The target is a PilZ domain-containing protein from Candidatus Omnitrophota. Its binding site combines a nonpolar patch (Val51, Met52, Val78, Val80, Phe99) with polar residues, including Asn101 and arginines 8, 12, 54, 81 and 108.

Target sequence: MSQKVERRKYPRIRDENISIKLSGDGFDTITQSLDVSASGIYCKVDRPIPVMSRVQLVLSLPGKPNASHPITMNIDGVVVREHPVKKDGRVQYYDVAIFFNMLMPKERKSLIQYINSRVE

The starting design is a helical minibinder of 66 residues: HESEEEFEEMKKKIRELLEEMREHMDEEDFEDLKNAVESYFKRAKKLSDLYELLDTLKRIYKNAAF

A model of the two together, with the target as the first chain:
Amino acid sequence: MSQKVERRKYPRIRDENISIKLSGDGFDTITQSLDVSASGIYCKVDRPIPVMSRVQLVLSLPGKPNASHPITMNIDGVVVREHPVKKDGRVQYYDVAIFFNMLMPKERKSLIQYINSRVE
Amino acid sequence: HESEEEFEEMKKKIRELLEEMREHMDEEDFEDLKNAVESYFKRAKKLSDLYELLDTLKRIYKNAAF
């Protein structure tokens, strides 16, 4: 089937439809996902956030077309990569990668189900 | 009372945990985490900073391993 190149425990999808409320010590911002997996999320932020900072995420996963409400979950995470993206020598935004470090079993199951529905 | 020896011993403990975590994550994710930890070591000024880092890594490990 696939070669051994795929080592991920959970699939990672490009999905820009997840709303993220990201908060930490002295900041609170809202953004959208770029990539998501059961282990972490990649997004853009409008301020620097030092690596190894602990953050709180409130994810809003869109529901099915017939579903009336999105699925909301609260996740503790940590920033593991922060990369300034520049234009004309000025920082436009920061690309950040966040690992989830506290994900309750029910939330993990919901996130995996969401991701799997998008991989098909 | 904090000492240089205690500080370096805690860094060693953290690096050992990090190497154990390698088996439970994608290589790219591990490299991101490793680089973040080493960057944090450059900023850490006191032992409590390292205890906080260790606690964070243990939480990530629980999530990645299970």

All structures and outcomes here come from computation, not experiment. Each round mutates the incumbent, the best design so far. Residues belong to the binder unless assigned to the target.

Round 1. On the target, Asp26 forms a salt bridge and backbone hydrogen bond with Arg8, Leu33 packs against Phe99, Val37 grazes Met52, and Phe66 grazes Arg108. Is predicted binding worse or better with D26E+L33A+V37I+F66I?

Result: Much worse. No reliable pose emerges. Shrinking Leu33 may remove important packing, but the four mutations cannot be separated.

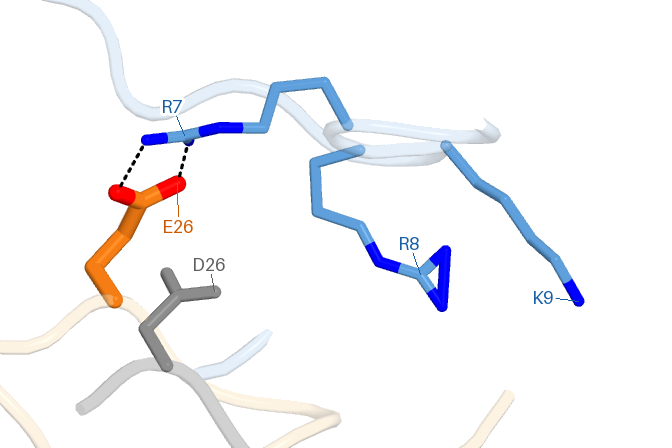
D26E near target Arg7, Arg8 and Lys9, with the old side chain gray, the new one orange and target residues blue. These views use one predicted model apiece and draw its polar contacts as dashes; the text goes by what most predictions agree on, which may be fewer bonds.

Round 2. Asp26 and Asp29 pair with target Arg8 and Arg12, while Leu53 lies against target Met52. How do you predict D26T+D29K+L53M affects complex formation?

Result: It is predicted to be strongly disfavoured. Thr26 loses contact, Lys29 hydrogen-bonds to target Ser37 and Ser39, and Met53 keeps the packing. Losing two salt bridges and placing a positive charge near arginines probably explains the drop.

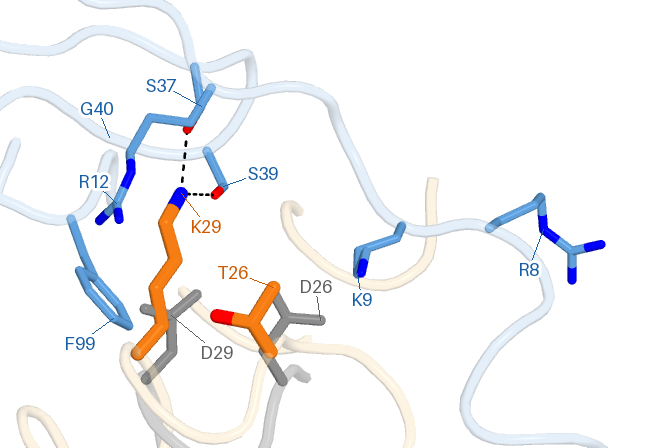
D29K and D26T near target Arg8, Arg12, Ser37 and Ser39.

Round 3. Leu53 rests on target Met52, and the terminal Phe66 brushes target Arg108. Can you tell whether modelled binding gets worse or better with L53N+F66Q?

Result: Better, most likely, and both mutations are carried forward. Asn53 only skims target Met52, while Gln66 packs against target Arg108. A polar end may suit that charged neighbour.

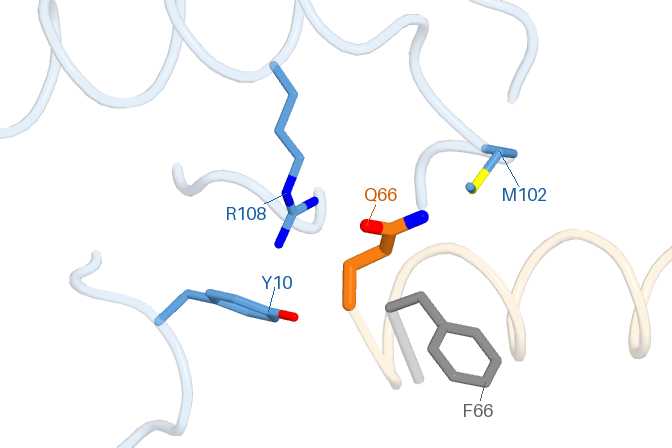
F66Q near target Tyr10, Met102 and Arg108.

Round 4. Ala36 nestles against target Val51, Met52 and Val80, and Asn63 hydrogen-bonds to the target's backbone and Arg108. Leu57 and Lys62 graze target Met52 and Met102, respectively. Claim: A36G+L57Q+K62L+N63M is a better predicted binder than the incumbent. Agree or disagree?

Result: Disagree; it is predicted to bind far worse. The pose shifts, and none of the new residues holds a contact. Glycine may both loosen helix 2 and leave a gap against the target.

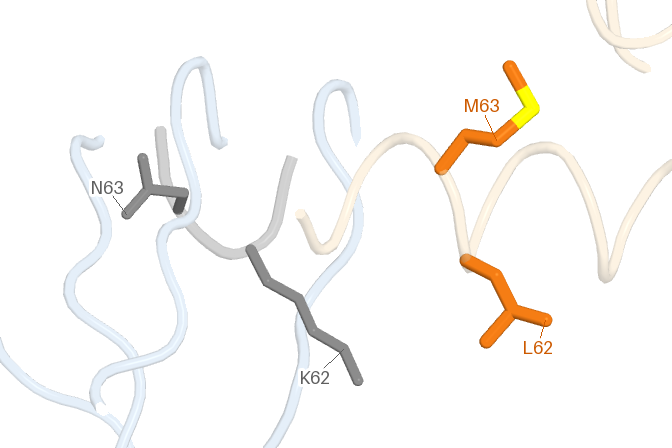
N63M and K62L, with the old binder laid onto the new pose and no target residue close enough to draw.

Round 5. His24 skims target Lys9, and Tyr40 packs against target Met52. Is predicted binding worse or better with H24D+Y40I?

Result: Much worse. Both contacts persist, though Gln66 leaves target Arg108. The contacts hardly explain so large a fall.

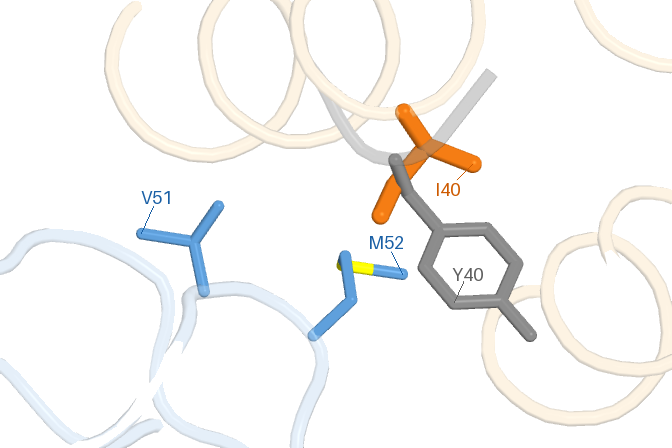
Y40I beside target Val51 and Met52.

Round 6. On the target, His24 grazes Lys9, Asp55 pairs with Arg54, and Gln66 rests on Arg108; Tyr51 has no lasting contact. What do you predict for complex formation with H24F+Y51K+D55E+Q66F?

Result: It is predicted to be disfavoured. Phe24 remains peripheral, Lys51 makes no contact, and Phe66 hydrogen-bonds to target Arg108 through its backbone. Glu55 keeps the charge but loses the salt bridge, so side-chain length may matter.

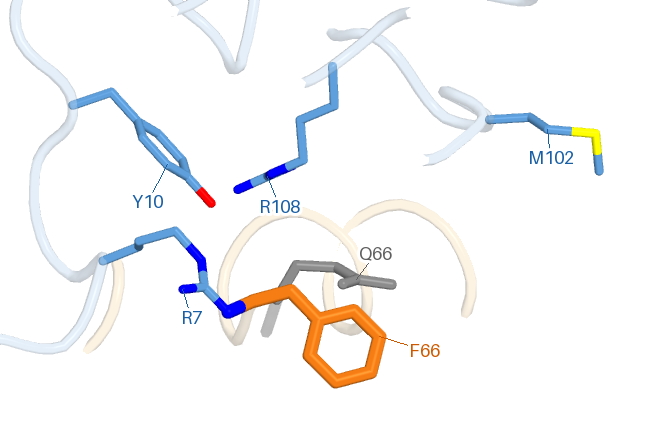
Q66F near target Arg7, Tyr10, Met102 and Arg108.

Round 7. Glu2 has no steady partner, whereas Asn63 hydrogen-bonds to target Ala38, Phe100 and Arg108. Can you tell how modelled binding changes with E2V+N63Q?

Result: Most likely very little, so the incumbent stays. Val2 makes no contact, and Gln63 retains only packing against target Asn101. The lost hydrogen bonds seem dispensable.

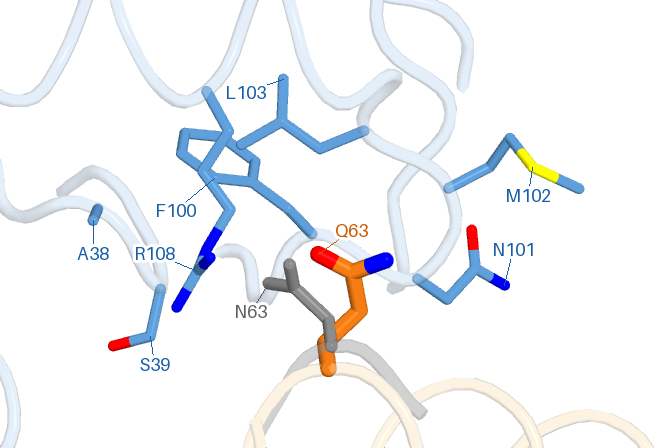
N63Q near target Phe100, Asn101 and Arg108.

Round 8. Ser39 brushes target Val51, Tyr40 covers target Met52, and Arg59 and the hydrogen-bonding Asn63 flank target Asn101. Claim: S39M+Y40I+R59I+N63W improves predicted binding. Agree or disagree?

Result: Disagree; it is predicted to bind worse. All four new side chains pack against the target, but the hydrogen bonds at 63 vanish, as does Arg43's to target Val51. With Y40I in a second losing variant, position 40 may prefer a ring.

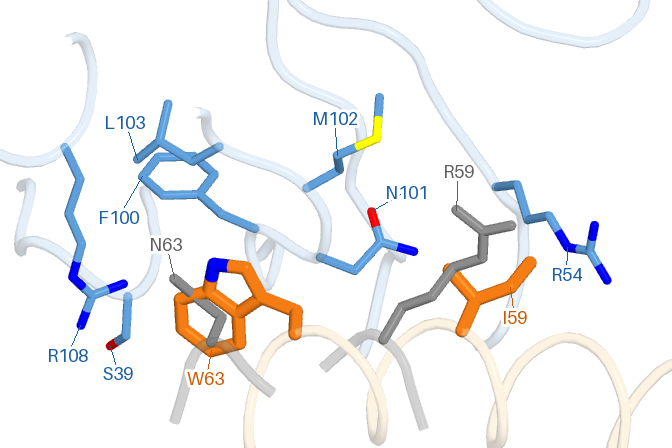
N63W and R59I near target Arg54, Phe100, Asn101 and Met102.

Round 9. On the target, Ser39 grazes Val51, Tyr40 packs against Met52, Leu57 grazes that same methionine, and Ile60 contacts Val78 and Phe99. Is predicted binding worse or better with S39V+Y40F+L57I+I60L?

Result: Better, and all four are kept. Val39 now packs against target Val51, and Leu60 against target Val78 and Asn101. Phe40 and Ile57 preserve the old contacts, while Leu33 moves from target Phe99 to Met52. Together, these modest changes probably fit the nonpolar patch more closely.

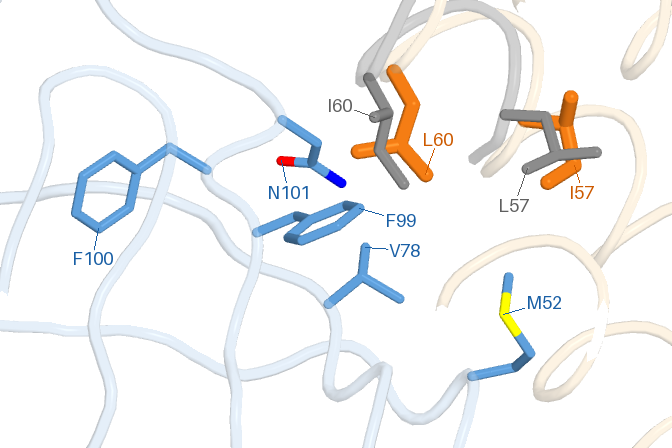
I60L and L57I near target Met52, Val78, Phe99 and Asn101.

Round 10. Met25 lies against target Phe99, Asp32 forms a salt bridge with target Arg81, and Tyr51 has no steady partner. How do you predict M25F+D32M+Y51E affects complex formation?

Result: It is predicted to be favoured, making this the incumbent. Phe25 stays on target Phe99, Met32 packs against target Val80 and Arg81, and Glu51 makes no contact. Added nonpolar packing may outweigh two lost salt bridges, Asp32's and Asp26's to target Arg8.

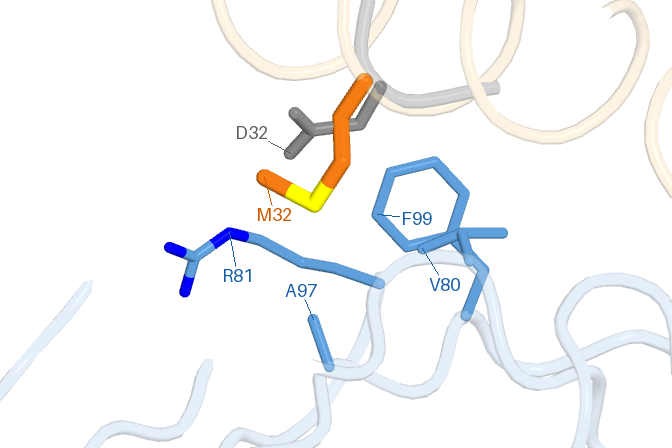
D32M near target Val80, Arg81, Ala97 and Phe99.

Round 11. Phe40 covers target Met52, Thr56 touches target Val78 and hydrogen-bonds to target Arg54, and Gln66 hydrogen-bonds to target Arg108. Can you tell whether modelled binding gets worse or better with F40M+T56I+Q66M?

Result: Worse, most likely. Met40 keeps its contact and Ile56 gains packing, but Met66 only brushes the target. Losing both hydrogen bonds to arginines, or the ring at 40, could be responsible.

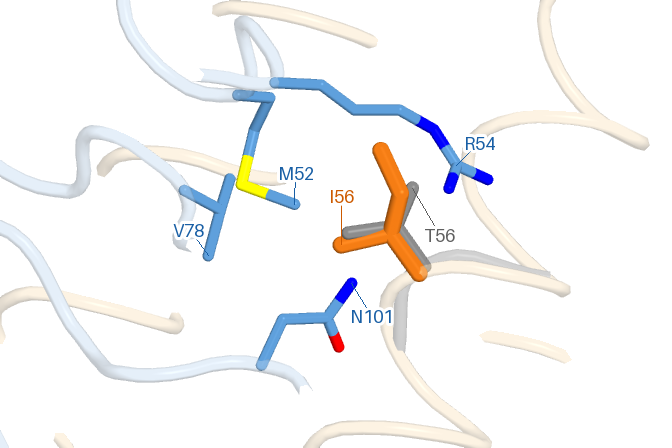
T56I near target Met52, Arg54, Val78 and Asn101.

Round 12. Asp29 pairs with target Arg12, and Ala36 sits against target Val51, Met52 and Val80. Claim: D29V+A36W is a better predicted binder. Agree or disagree?

Result: Disagree; it is predicted to bind far worse, with no dependable pose. Tryptophan is probably too large for alanine's space, and valine cannot form the salt bridge.

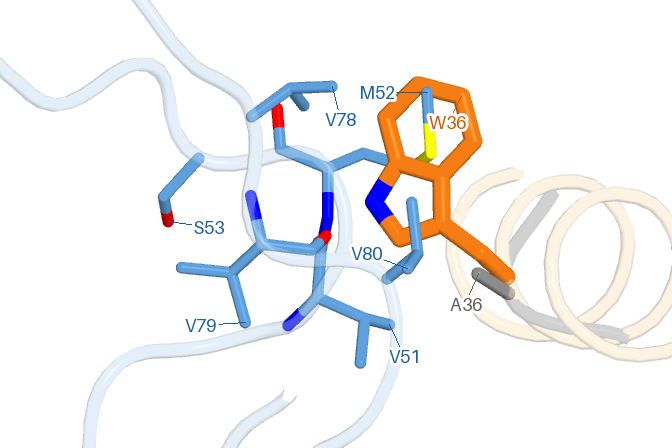
A36W laid onto the earlier design's pose, near target Val51, Met52 and Val80.

Round 13. Arg22 has no lasting contact, Asn53 skims target Met52, and Leu60 packs against target Val78 and Asn101. Is predicted binding worse or better with R22L+N53D+L60F?

Result: Much worse. Leu22 and Asp53 gain no contacts. Phe60 reaches target Phe99, but its backbone hydrogen bond to target Asn101 disappears and Leu33 leaves target Met52. The ring may push its neighbours out of place.

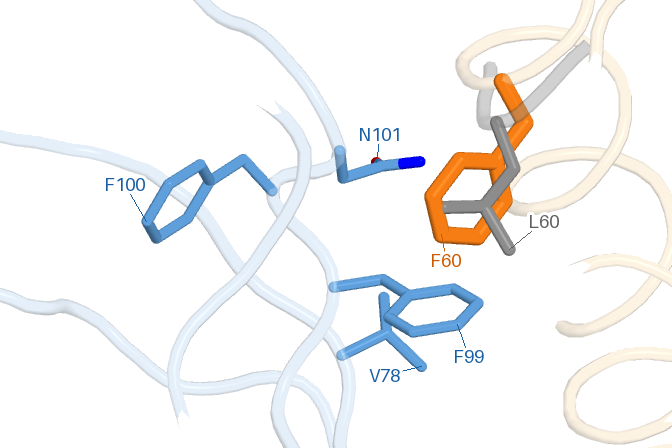
L60F near target Val78, Phe99, Phe100 and Asn101.

Round 14. Ala36 contacts target Val51, Met52 and Val80, while Thr56 meets target Arg54 and Val78. What do you predict for complex formation with A36V+T56I?

Result: It is predicted to be strongly disfavoured. Val36 loses target Val51, Ile56 loses target Val78, and residues 33, 37 and 39 slip off target Met52 or Val51. T56I accompanied a smaller drop in round 11, suggesting that even valine crowds position 36.

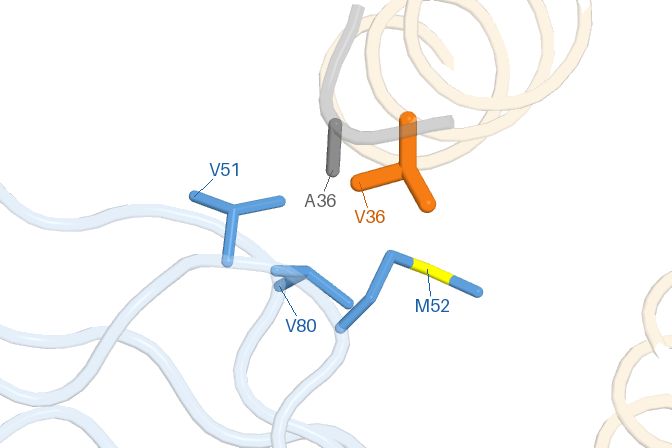
A36V against target Val51, Met52 and Val80.

Round 15. Glu23 hydrogen-bonds through its backbone to target Arg8. Asn63 and Gln66 hydrogen-bond to target Arg108, and Asn63 also to the target's backbone. Can you tell how modelled binding changes with E23D+N63L+Q66E?

Result: Most likely very little, and the incumbent remains. Asp23 loses contact, Leu63 packs against target Phe100 and Asn101, and Glu66 forms a salt bridge with target Arg108. Gains and losses may cancel.

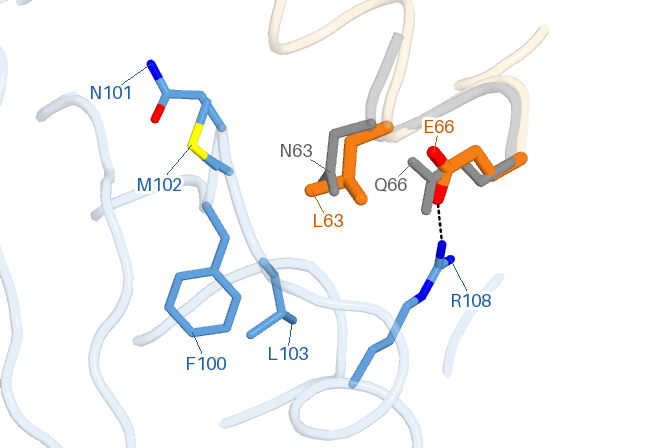
N63L and Q66E near target Phe100, Asn101 and Arg108.

Round 16. Val37 packs against target Met52, Asn53 grazes it, and Leu60 contacts target Val78 and Asn101. Claim: V37A+N53Y+L60F improves predicted binding. Agree or disagree?

Result: Disagree; it is predicted to bind far worse. Ala37 loses contact, although Tyr53 packs against target Met52 and Phe60 adds target Phe99 and Phe100. Leu33 again leaves target Met52, which strengthens the suspicion that phenylalanine is too bulky at 60.

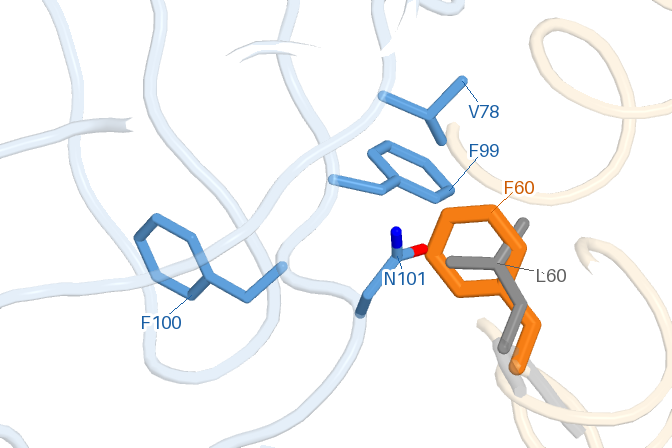
L60F beside target Val78, Phe99, Phe100 and Asn101.

The overall best is the round 10 design, which carries M25F+D32M+S39V+Y40F+Y51E+L53N+L57I+I60L+F66Q. It has a confidently modelled interface and is predicted to bind far better than the start.

Final sequence: HESEEEFEEMKKKIRELLEEMREHFDEEDFEMLKNAVEVFFKRAKKLSDLEENLDTIKRLYKNAAQ

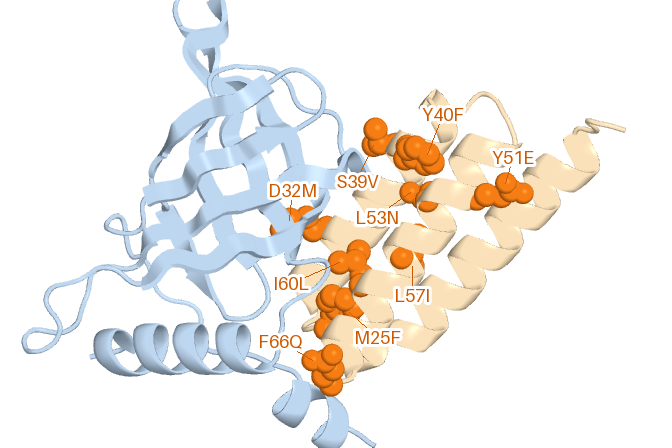
The final complex, with the target pale blue, the binder pale orange and side chains that differ from the start as orange spheres.

For this target, the predictions favour closely fitted nonpolar packing with a polar rim, though every preference is inferred from combined mutations. Helix 2 covers target Val51, Met52 and Val80 with a small Ala36, surrounded by Met32, Leu33, Val37, Val39 and aromatic Phe40. Phe25 meets target Phe99, and a medium-sized Leu60 fits against target Val78.

At the rim, the predictions favour Asp29 and Asp55 opposite target Arg12 and Arg54, the hydroxyl of Thr56, and a polar residue at 66 facing target Arg108. Position 63 appears to tolerate glutamine or leucine. The changes to avoid are resizing Ala36, putting phenylalanine at 60, removing the ring at 40 and giving up the acid at 29.